# Mutating a nanobody against Bacillus cereus YunG

Target, YunG from Bacillus cereus: MNLIKRKRIYEALIKSWSIETSSKWTLENPAKGQCGVTALVVQDICGGKINKTKFGEEWHFYNLIDGKVFDFTETQFNEEVNYMGVKSNREEALADTNKTQYSILKEKIMKEFKLSFDS

Starting nanobody, numbered sequentially along the chain: QVQLQESGGGLVQAGDSLRLSCAASGRIWFILAMGWFRQAPGKEREFVAGIRESDGSTHYADFVKGRFTISRDNVKNTVYLQMNSLKPEDTAVYYCAAGRTSEGIGLESRYNYWGQGTQVTVSS

Predicted structure:
């Protein structure tokens, strides 16, 4: 995935993340609590796998696309994430969020992509 | 960590042109906006021009009046400010800035990373 496409996906996520996609969302940290829901939506868009790593005492979910790490929610942290490459899946990522939050993010981001591509 | 390095400043005469460059390095994948600001002695820093990283759309301060053009080179991760028809009132330190949002790119508060600045001096 090239840098421009990565930035377009990230911009669409920023515009789509809200209190409706994570109870921890704030204007100052919109990615907070979004890793499970975002890993699911990014996999829907880009394919690839969902991996997880430990950050503190909690699991952090991210994407592995064409053998490369993509963590669109790493911006929620003030520290570097150590990507341990533990395999995960959609079931585990969904358990970190819920169906309502996932559906809302998916609908919002698809709308953002439609506006970007159809103009 | 994002690093910004300006270059291309100098002393020129009124009516001359100058091109500033800003090279971006480090973790730049989440940078959604790049901008140029300037600060003349004794004045507050002010917005000059901005560009959104995802689609290349631009925004200019009113005083630019078509004299300056912001552009980018995605291969070099470099943003340019082409300054034409320079006037003595354009004399300032010019700062490159990078932001994590593509909204409000004319507002200084939307920029999180700053270069050290490059001096532009326009003599009459």

All structures and binding outcomes here are computational predictions, and none comes from an assay.

## 1. L to Y at position 32

In the binder's CDR1, L32 rested against K7, Y10 and E11 on a target helix. The L to Y variant was predicted to leave the binder far less able to bind the target. No reliable pose emerged, so there were no new contacts to inspect. A long, rigid ring may not fit where leucine sat. The starting sequence remained the working design.

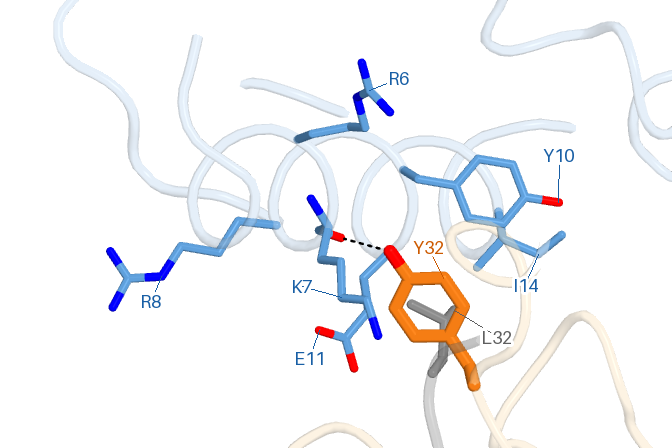
L to Y at position 32 near target R6, K7, R8, Y10, E11 and I14, with the old side chain gray, the new one orange and target residues blue. In every panel, a dashed line is a polar contact in that particular model; the discussion ignores those that don't recur across predictions.

## 2. F to I at position 30, R to N at position 100

Binder F30, in CDR1, touched target Y10 and T75, while R100, in CDR3, had no consistent partner. Versus the working design, this variant was probably an equally good binder, and it was not adopted.

I30 retained only Y10, and N100 reached target I14. Binder E53 formed a salt bridge with target K7, but S54 lost its hydrogen bond to target E11. Gains and losses may have cancelled, and the ring at position 30 looked dispensable.

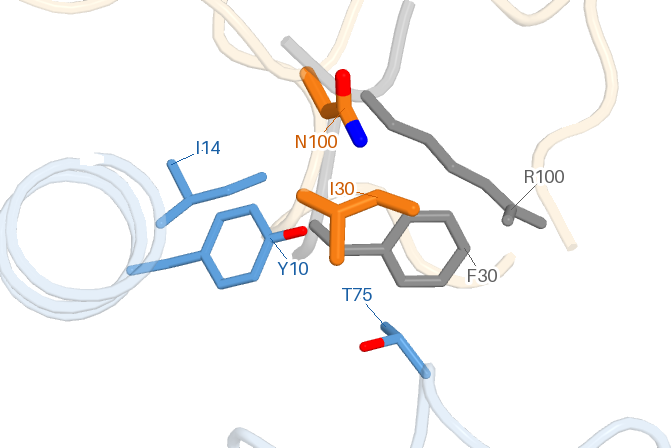
F to I at position 30 and R to N at position 100, with target Y10, I14 and T75.

## 3. R to T at position 100, S to R at position 102

Both sites lay in CDR3, where R100 had no stable contact and S102 hydrogen-bonded to target E11. The pair was predicted to reduce affinity and was dropped.

T100 met target Y10 and T75, with a backbone hydrogen bond to Y10, and R102 lay against target I14 and K15. However, the binder shifted: its W29 left target Y10 and F72, and I28 lost a backbone hydrogen bond to target K7. The new CDR3 contacts apparently did not repay the disturbance to CDR1.

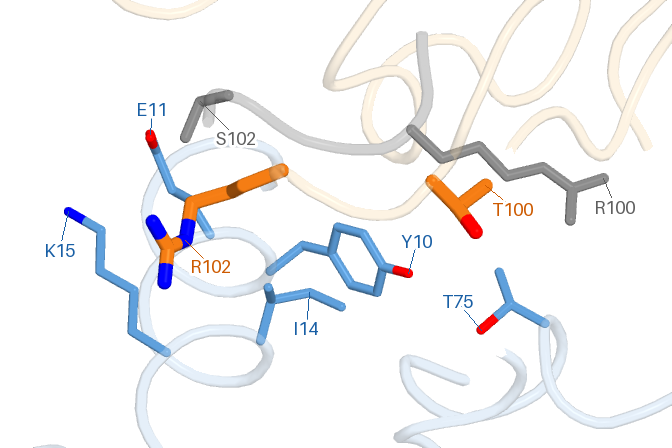
R to T at position 100 and S to R at position 102, with target Y10, E11, I14, K15 and T75.

## 4. I to V at position 28, L to I at position 32

In CDR1, I28 touched target L3 and made a backbone hydrogen bond to K7, while L32 covered target K7, Y10 and E11. Per the model, these mutations probably impaired recognition of the target, so neither was kept.

I32 preserved all three contacts. V28 held the hydrogen bond but no longer reached L3. That lost hydrophobic contact was a plausible cost, though isoleucine's different branching at position 32 could also have mattered.

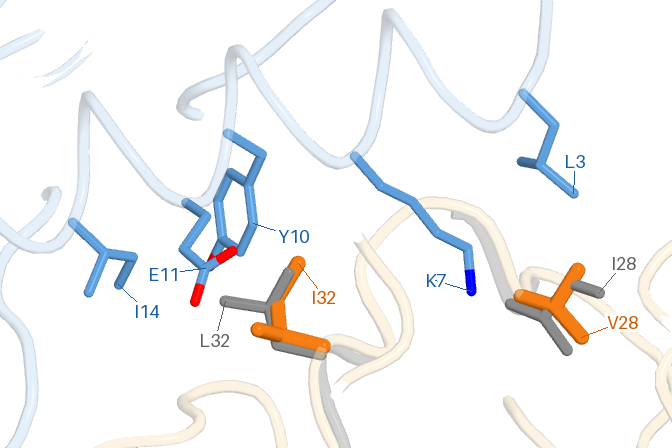
I to V at position 28 and L to I at position 32, with target L3, K7, Y10, E11 and I14.

## 5. F to S at position 30, E to W at position 53

Binder F30 contacted target Y10 and T75, and E53, in CDR2, leaned on target K7. This variant was predicted to leave the binder better able to bind, and it became the working design.

S30 still touched Y10, while W53 spanned target K7 and R8. Lysine and arginine have long hydrocarbon stems and positive tips, both good partners for an indole ring. Binder R100 also settled against T75, and L32 gained target I14. Tryptophan offered an appealing explanation, but neither mutation was tested alone.

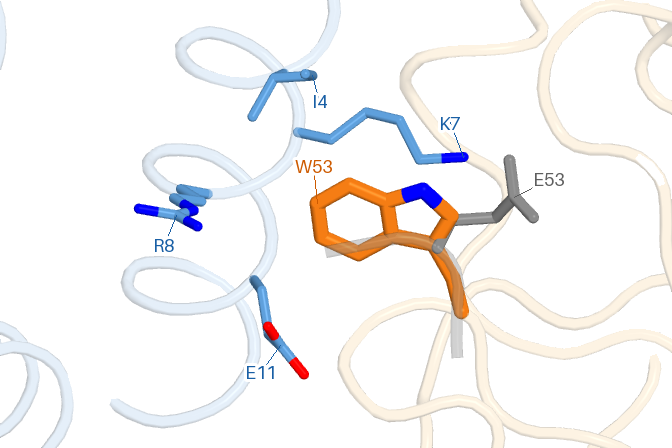
E to W at position 53, with target I4, K7, R8 and E11.

## 6. W to M at position 29, R to W at position 100

W29, in CDR1, nestled among target R6, Y10, F72 and E74, and binder R100 now lay on target Y10 and T75. Versus the working design, this variant was probably a much weaker binder and was discarded.

The complex could not be modelled with confidence. Methionine may have been unable to replace a broad ring bridging several target residues, or tryptophan may have crowded position 100.

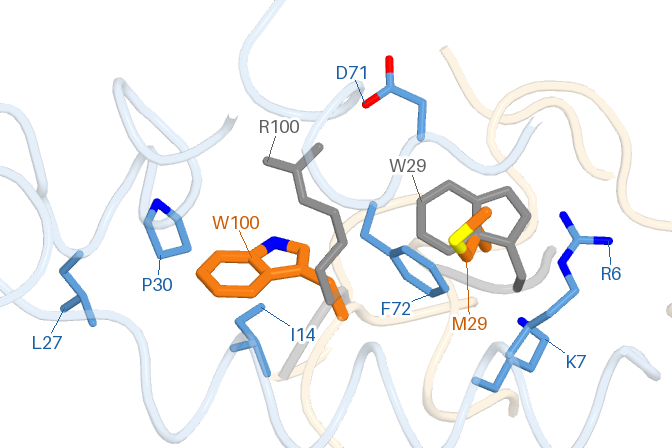
W to M at position 29 and R to W at position 100, with target R6, K7, I14, L27, P30, D71 and F72.

## 7. T to W at position 101

T101, in CDR3, only grazed target I14. The mutation was predicted to be roughly affinity-neutral, and the working design kept threonine.

W101 reached target I14, L27 and P30, a nonpolar patch, but binder L32 lost its own contact with I14. The ring may have traded one contact for others with little net benefit.

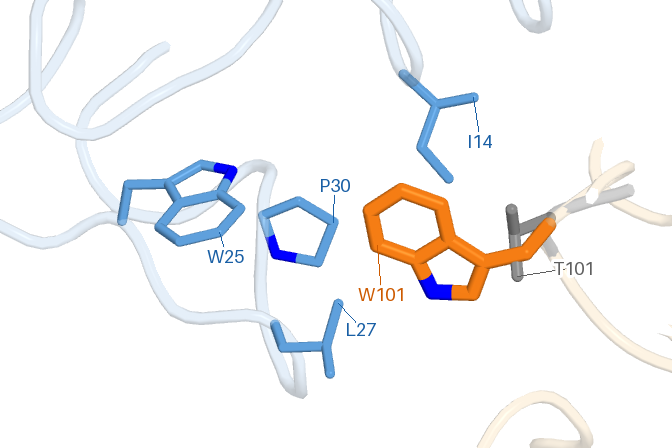
T to W at position 101, with target I14, W25, L27 and P30.

## 8. S to P at position 102

Binder S102 made a hydrogen bond to target E11. Per the model, proline probably enhanced recognition of the target, and it entered the working design.

P102 gave up that bond and merely brushed target E11, I14 and K15, so contacts did not explain the gain. Proline restricts the backbone and may have steadied CDR3 in a suitable shape.

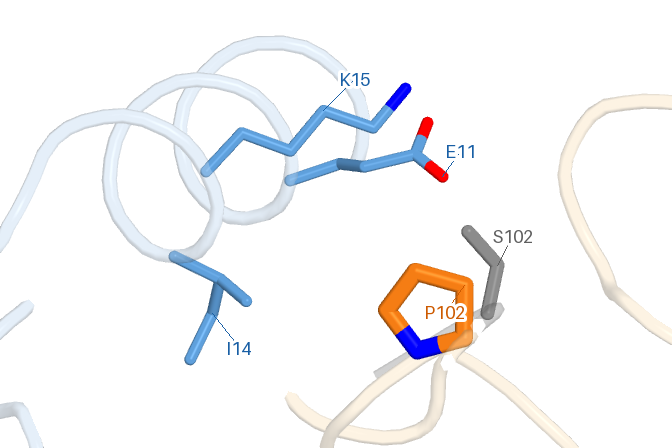
S to P at position 102, with target E11, I14 and K15.

## 9. I to V at position 31, S to T at position 54

I31, in CDR1, made a backbone hydrogen bond to target K7, and S54, in CDR2, hydrogen-bonded to target E11. The variant was expected to leave the binder less able to bind and was set aside.

Both bonds survived, and T54 also pressed against E11, but binder W53 lost target R8. Threonine's extra methyl may have nudged the neighbouring ring, though this pair could not separate the two mutations.

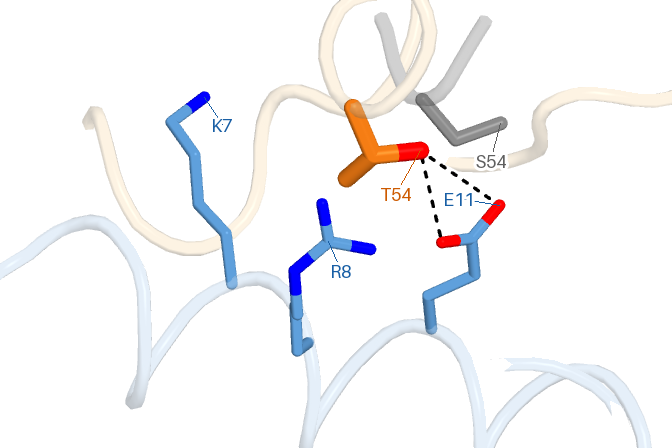
S to T at position 54, with target K7, R8 and E11.

## 10. T to W at position 101, alongside P102

With proline now next door, binder T101 still only skimmed target I14. Versus the working design, the tryptophan variant was probably about as good a binder, and it was not carried forward.

W101 covered target I14, L27 and P30 and hydrogen-bonded to the L27 backbone. Meanwhile binder L32 lost I14, and S54 lost its bond to target E11. Again, the added contacts seemed to be offset elsewhere.

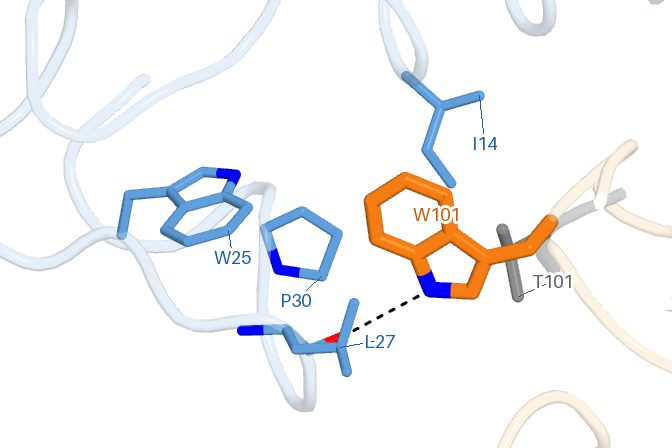
T to W at position 101, with target I14, W25, L27 and P30.

## 11. S to T at position 54, T to W at position 101

Binder S54 hydrogen-bonded to target E11, and T101 lay at the edge of target I14. Together the mutations were predicted to lower affinity, so the working design stood.

T54 kept the bond and W101 found its nonpolar patch, but binder L32 lost target I14 and W53 lost target R8. Since W101 alone had looked neutral, threonine was the likelier cause.

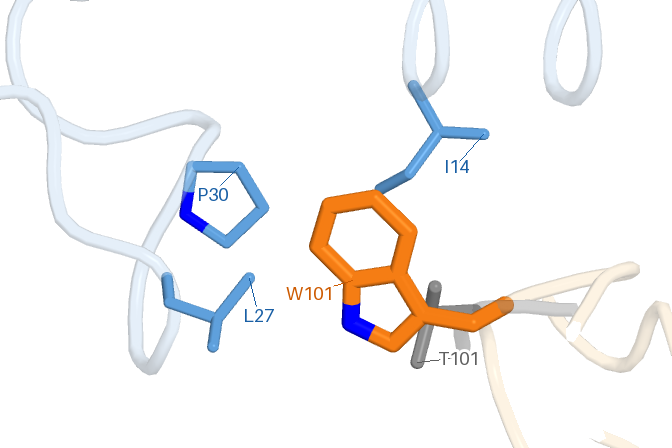
T to W at position 101, with target I14, L27 and P30.

## 12. S to T at position 54

Here only binder S54, the hydrogen-bond partner of target E11, was replaced. Per the model, threonine probably impaired recognition, and serine stayed.

T54 retained the bond and added packing against E11, yet binder W53 again lost target R8. This isolated a cost from one methyl group, which plausibly disturbed how CDR2 sat against the helix.

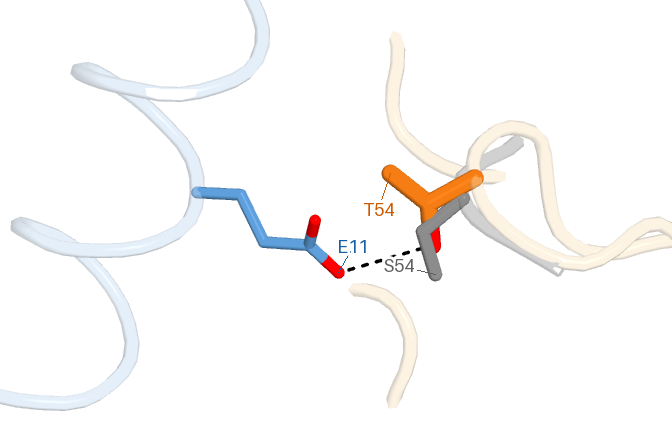
S to T at position 54, with target E11.

## 13. I to A at position 31, W to E at position 53

Binder I31 held target K7 through a backbone hydrogen bond, and W53 lay across target K7 and R8. The variant was predicted to leave the binder far less able to bind and was not kept.

No dependable pose was found. Glutamate had been tolerated in the starting design, so losing the ring was probably not the whole story. Alanine may have removed internal support for CDR1, or glutamate may have been less suitable alongside S30 and P102.

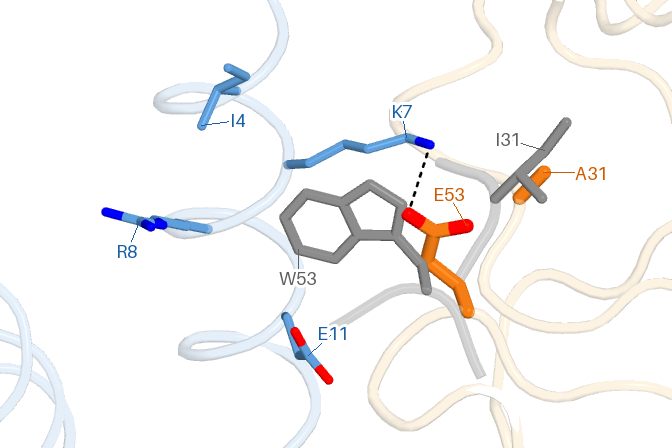
I to A at position 31 and W to E at position 53, with target I4, K7, R8 and E11.

## 14. I to L at position 31, S to T at position 54

Binder I31 and S54 supplied hydrogen bonds to target K7 and E11, respectively. Versus the working design, this variant was probably a much weaker binder, and it was dropped.

L31 preserved its backbone bond. T54 touched E11 without hydrogen bonding, and binder W53 lost target R8. The predicted drop exceeded that for threonine alone, suggesting that side-chain shape at position 31 mattered, perhaps by positioning the loop.

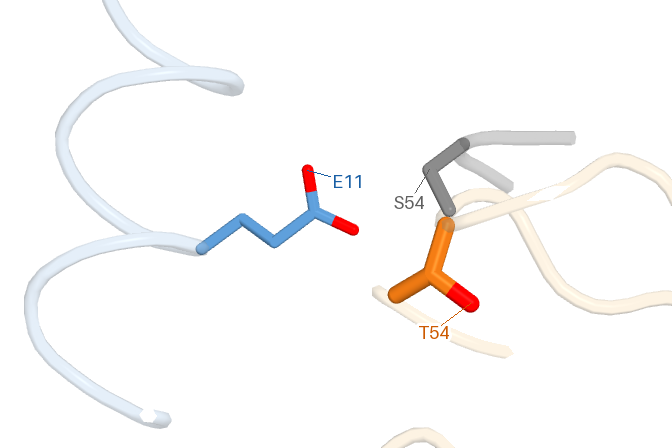
S to T at position 54, with target E11.

## 15. I to T at position 28, R to N at position 100

Binder I28 touched target L3 and bonded through the backbone to K7, while R100 rested on target Y10 and T75. The pair was predicted to reduce affinity sharply and was left out.

T28 made only glancing contact with L3 and K7, as did N100 with target Y10 and I14. Binder W53 also lost target R8. Both shorter side chains seemed to lose their grip. Asparagine had been tolerated in variant 2, but R100 had no consistent contacts to lose then.

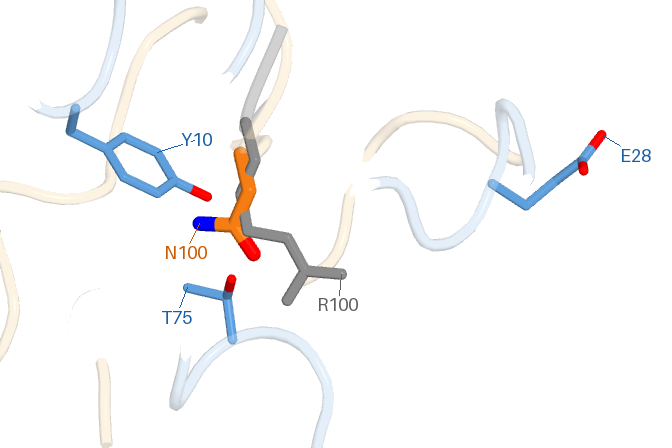
R to N at position 100, with target Y10, E28 and T75.

## The resulting design

The best design overall was variant 8, combining F to S at position 30, E to W at position 53 and S to P at position 102. It was predicted to bind better than the start, with moderate confidence in the interface.

Final sequence: QVQLQESGGGLVQAGDSLRLSCAASGRIWSILAMGWFRQAPGKEREFVAGIRWSDGSTHYADFVKGRFTISRDNVKNTVYLQMNSLKPEDTAVYYCAAGRTPEGIGLESRYNYWGQGTQVTVSS

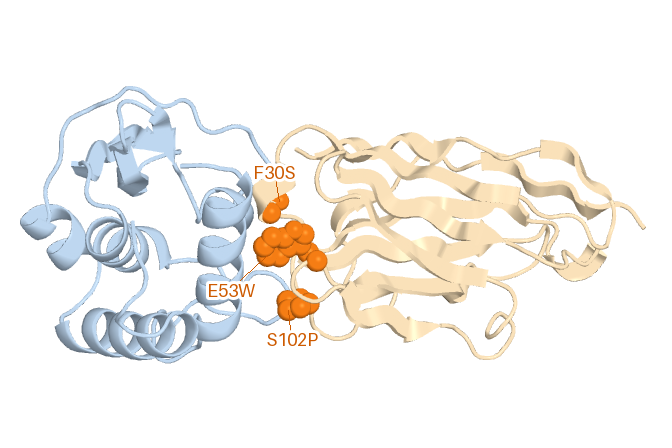
The final complex, with the target pale blue, the binder pale orange and side chains that differ from the start as orange spheres.

## What YunG wants from a binder

The predictions favored a binder whose CDR1 gripped the target helix running through L3, K7, Y10, E11 and I14. That meant a hydrophobic residue long enough to reach L3 at binder position 28, a broad aromatic at 29 and leucine at 32. Binder R27 added a salt bridge to target E74. Position 30 could be small, while 31 did best as isoleucine, even though its contact came through the backbone.

In CDR2, the favored pairing was tryptophan at 53, across target K7 and R8, with serine at 54 bonding to target E11. In CDR3, it was arginine at 100, against target Y10 and T75, and proline at 102.

The clearest mutations to avoid were tyrosine at 32 and threonine at 54. Shortening positions 28, 29 or 31 also looked unfavorable, though only in paired mutations. Tryptophan at 101 touched more of the target without improving predicted binding, so new contacts were best judged against those they displaced.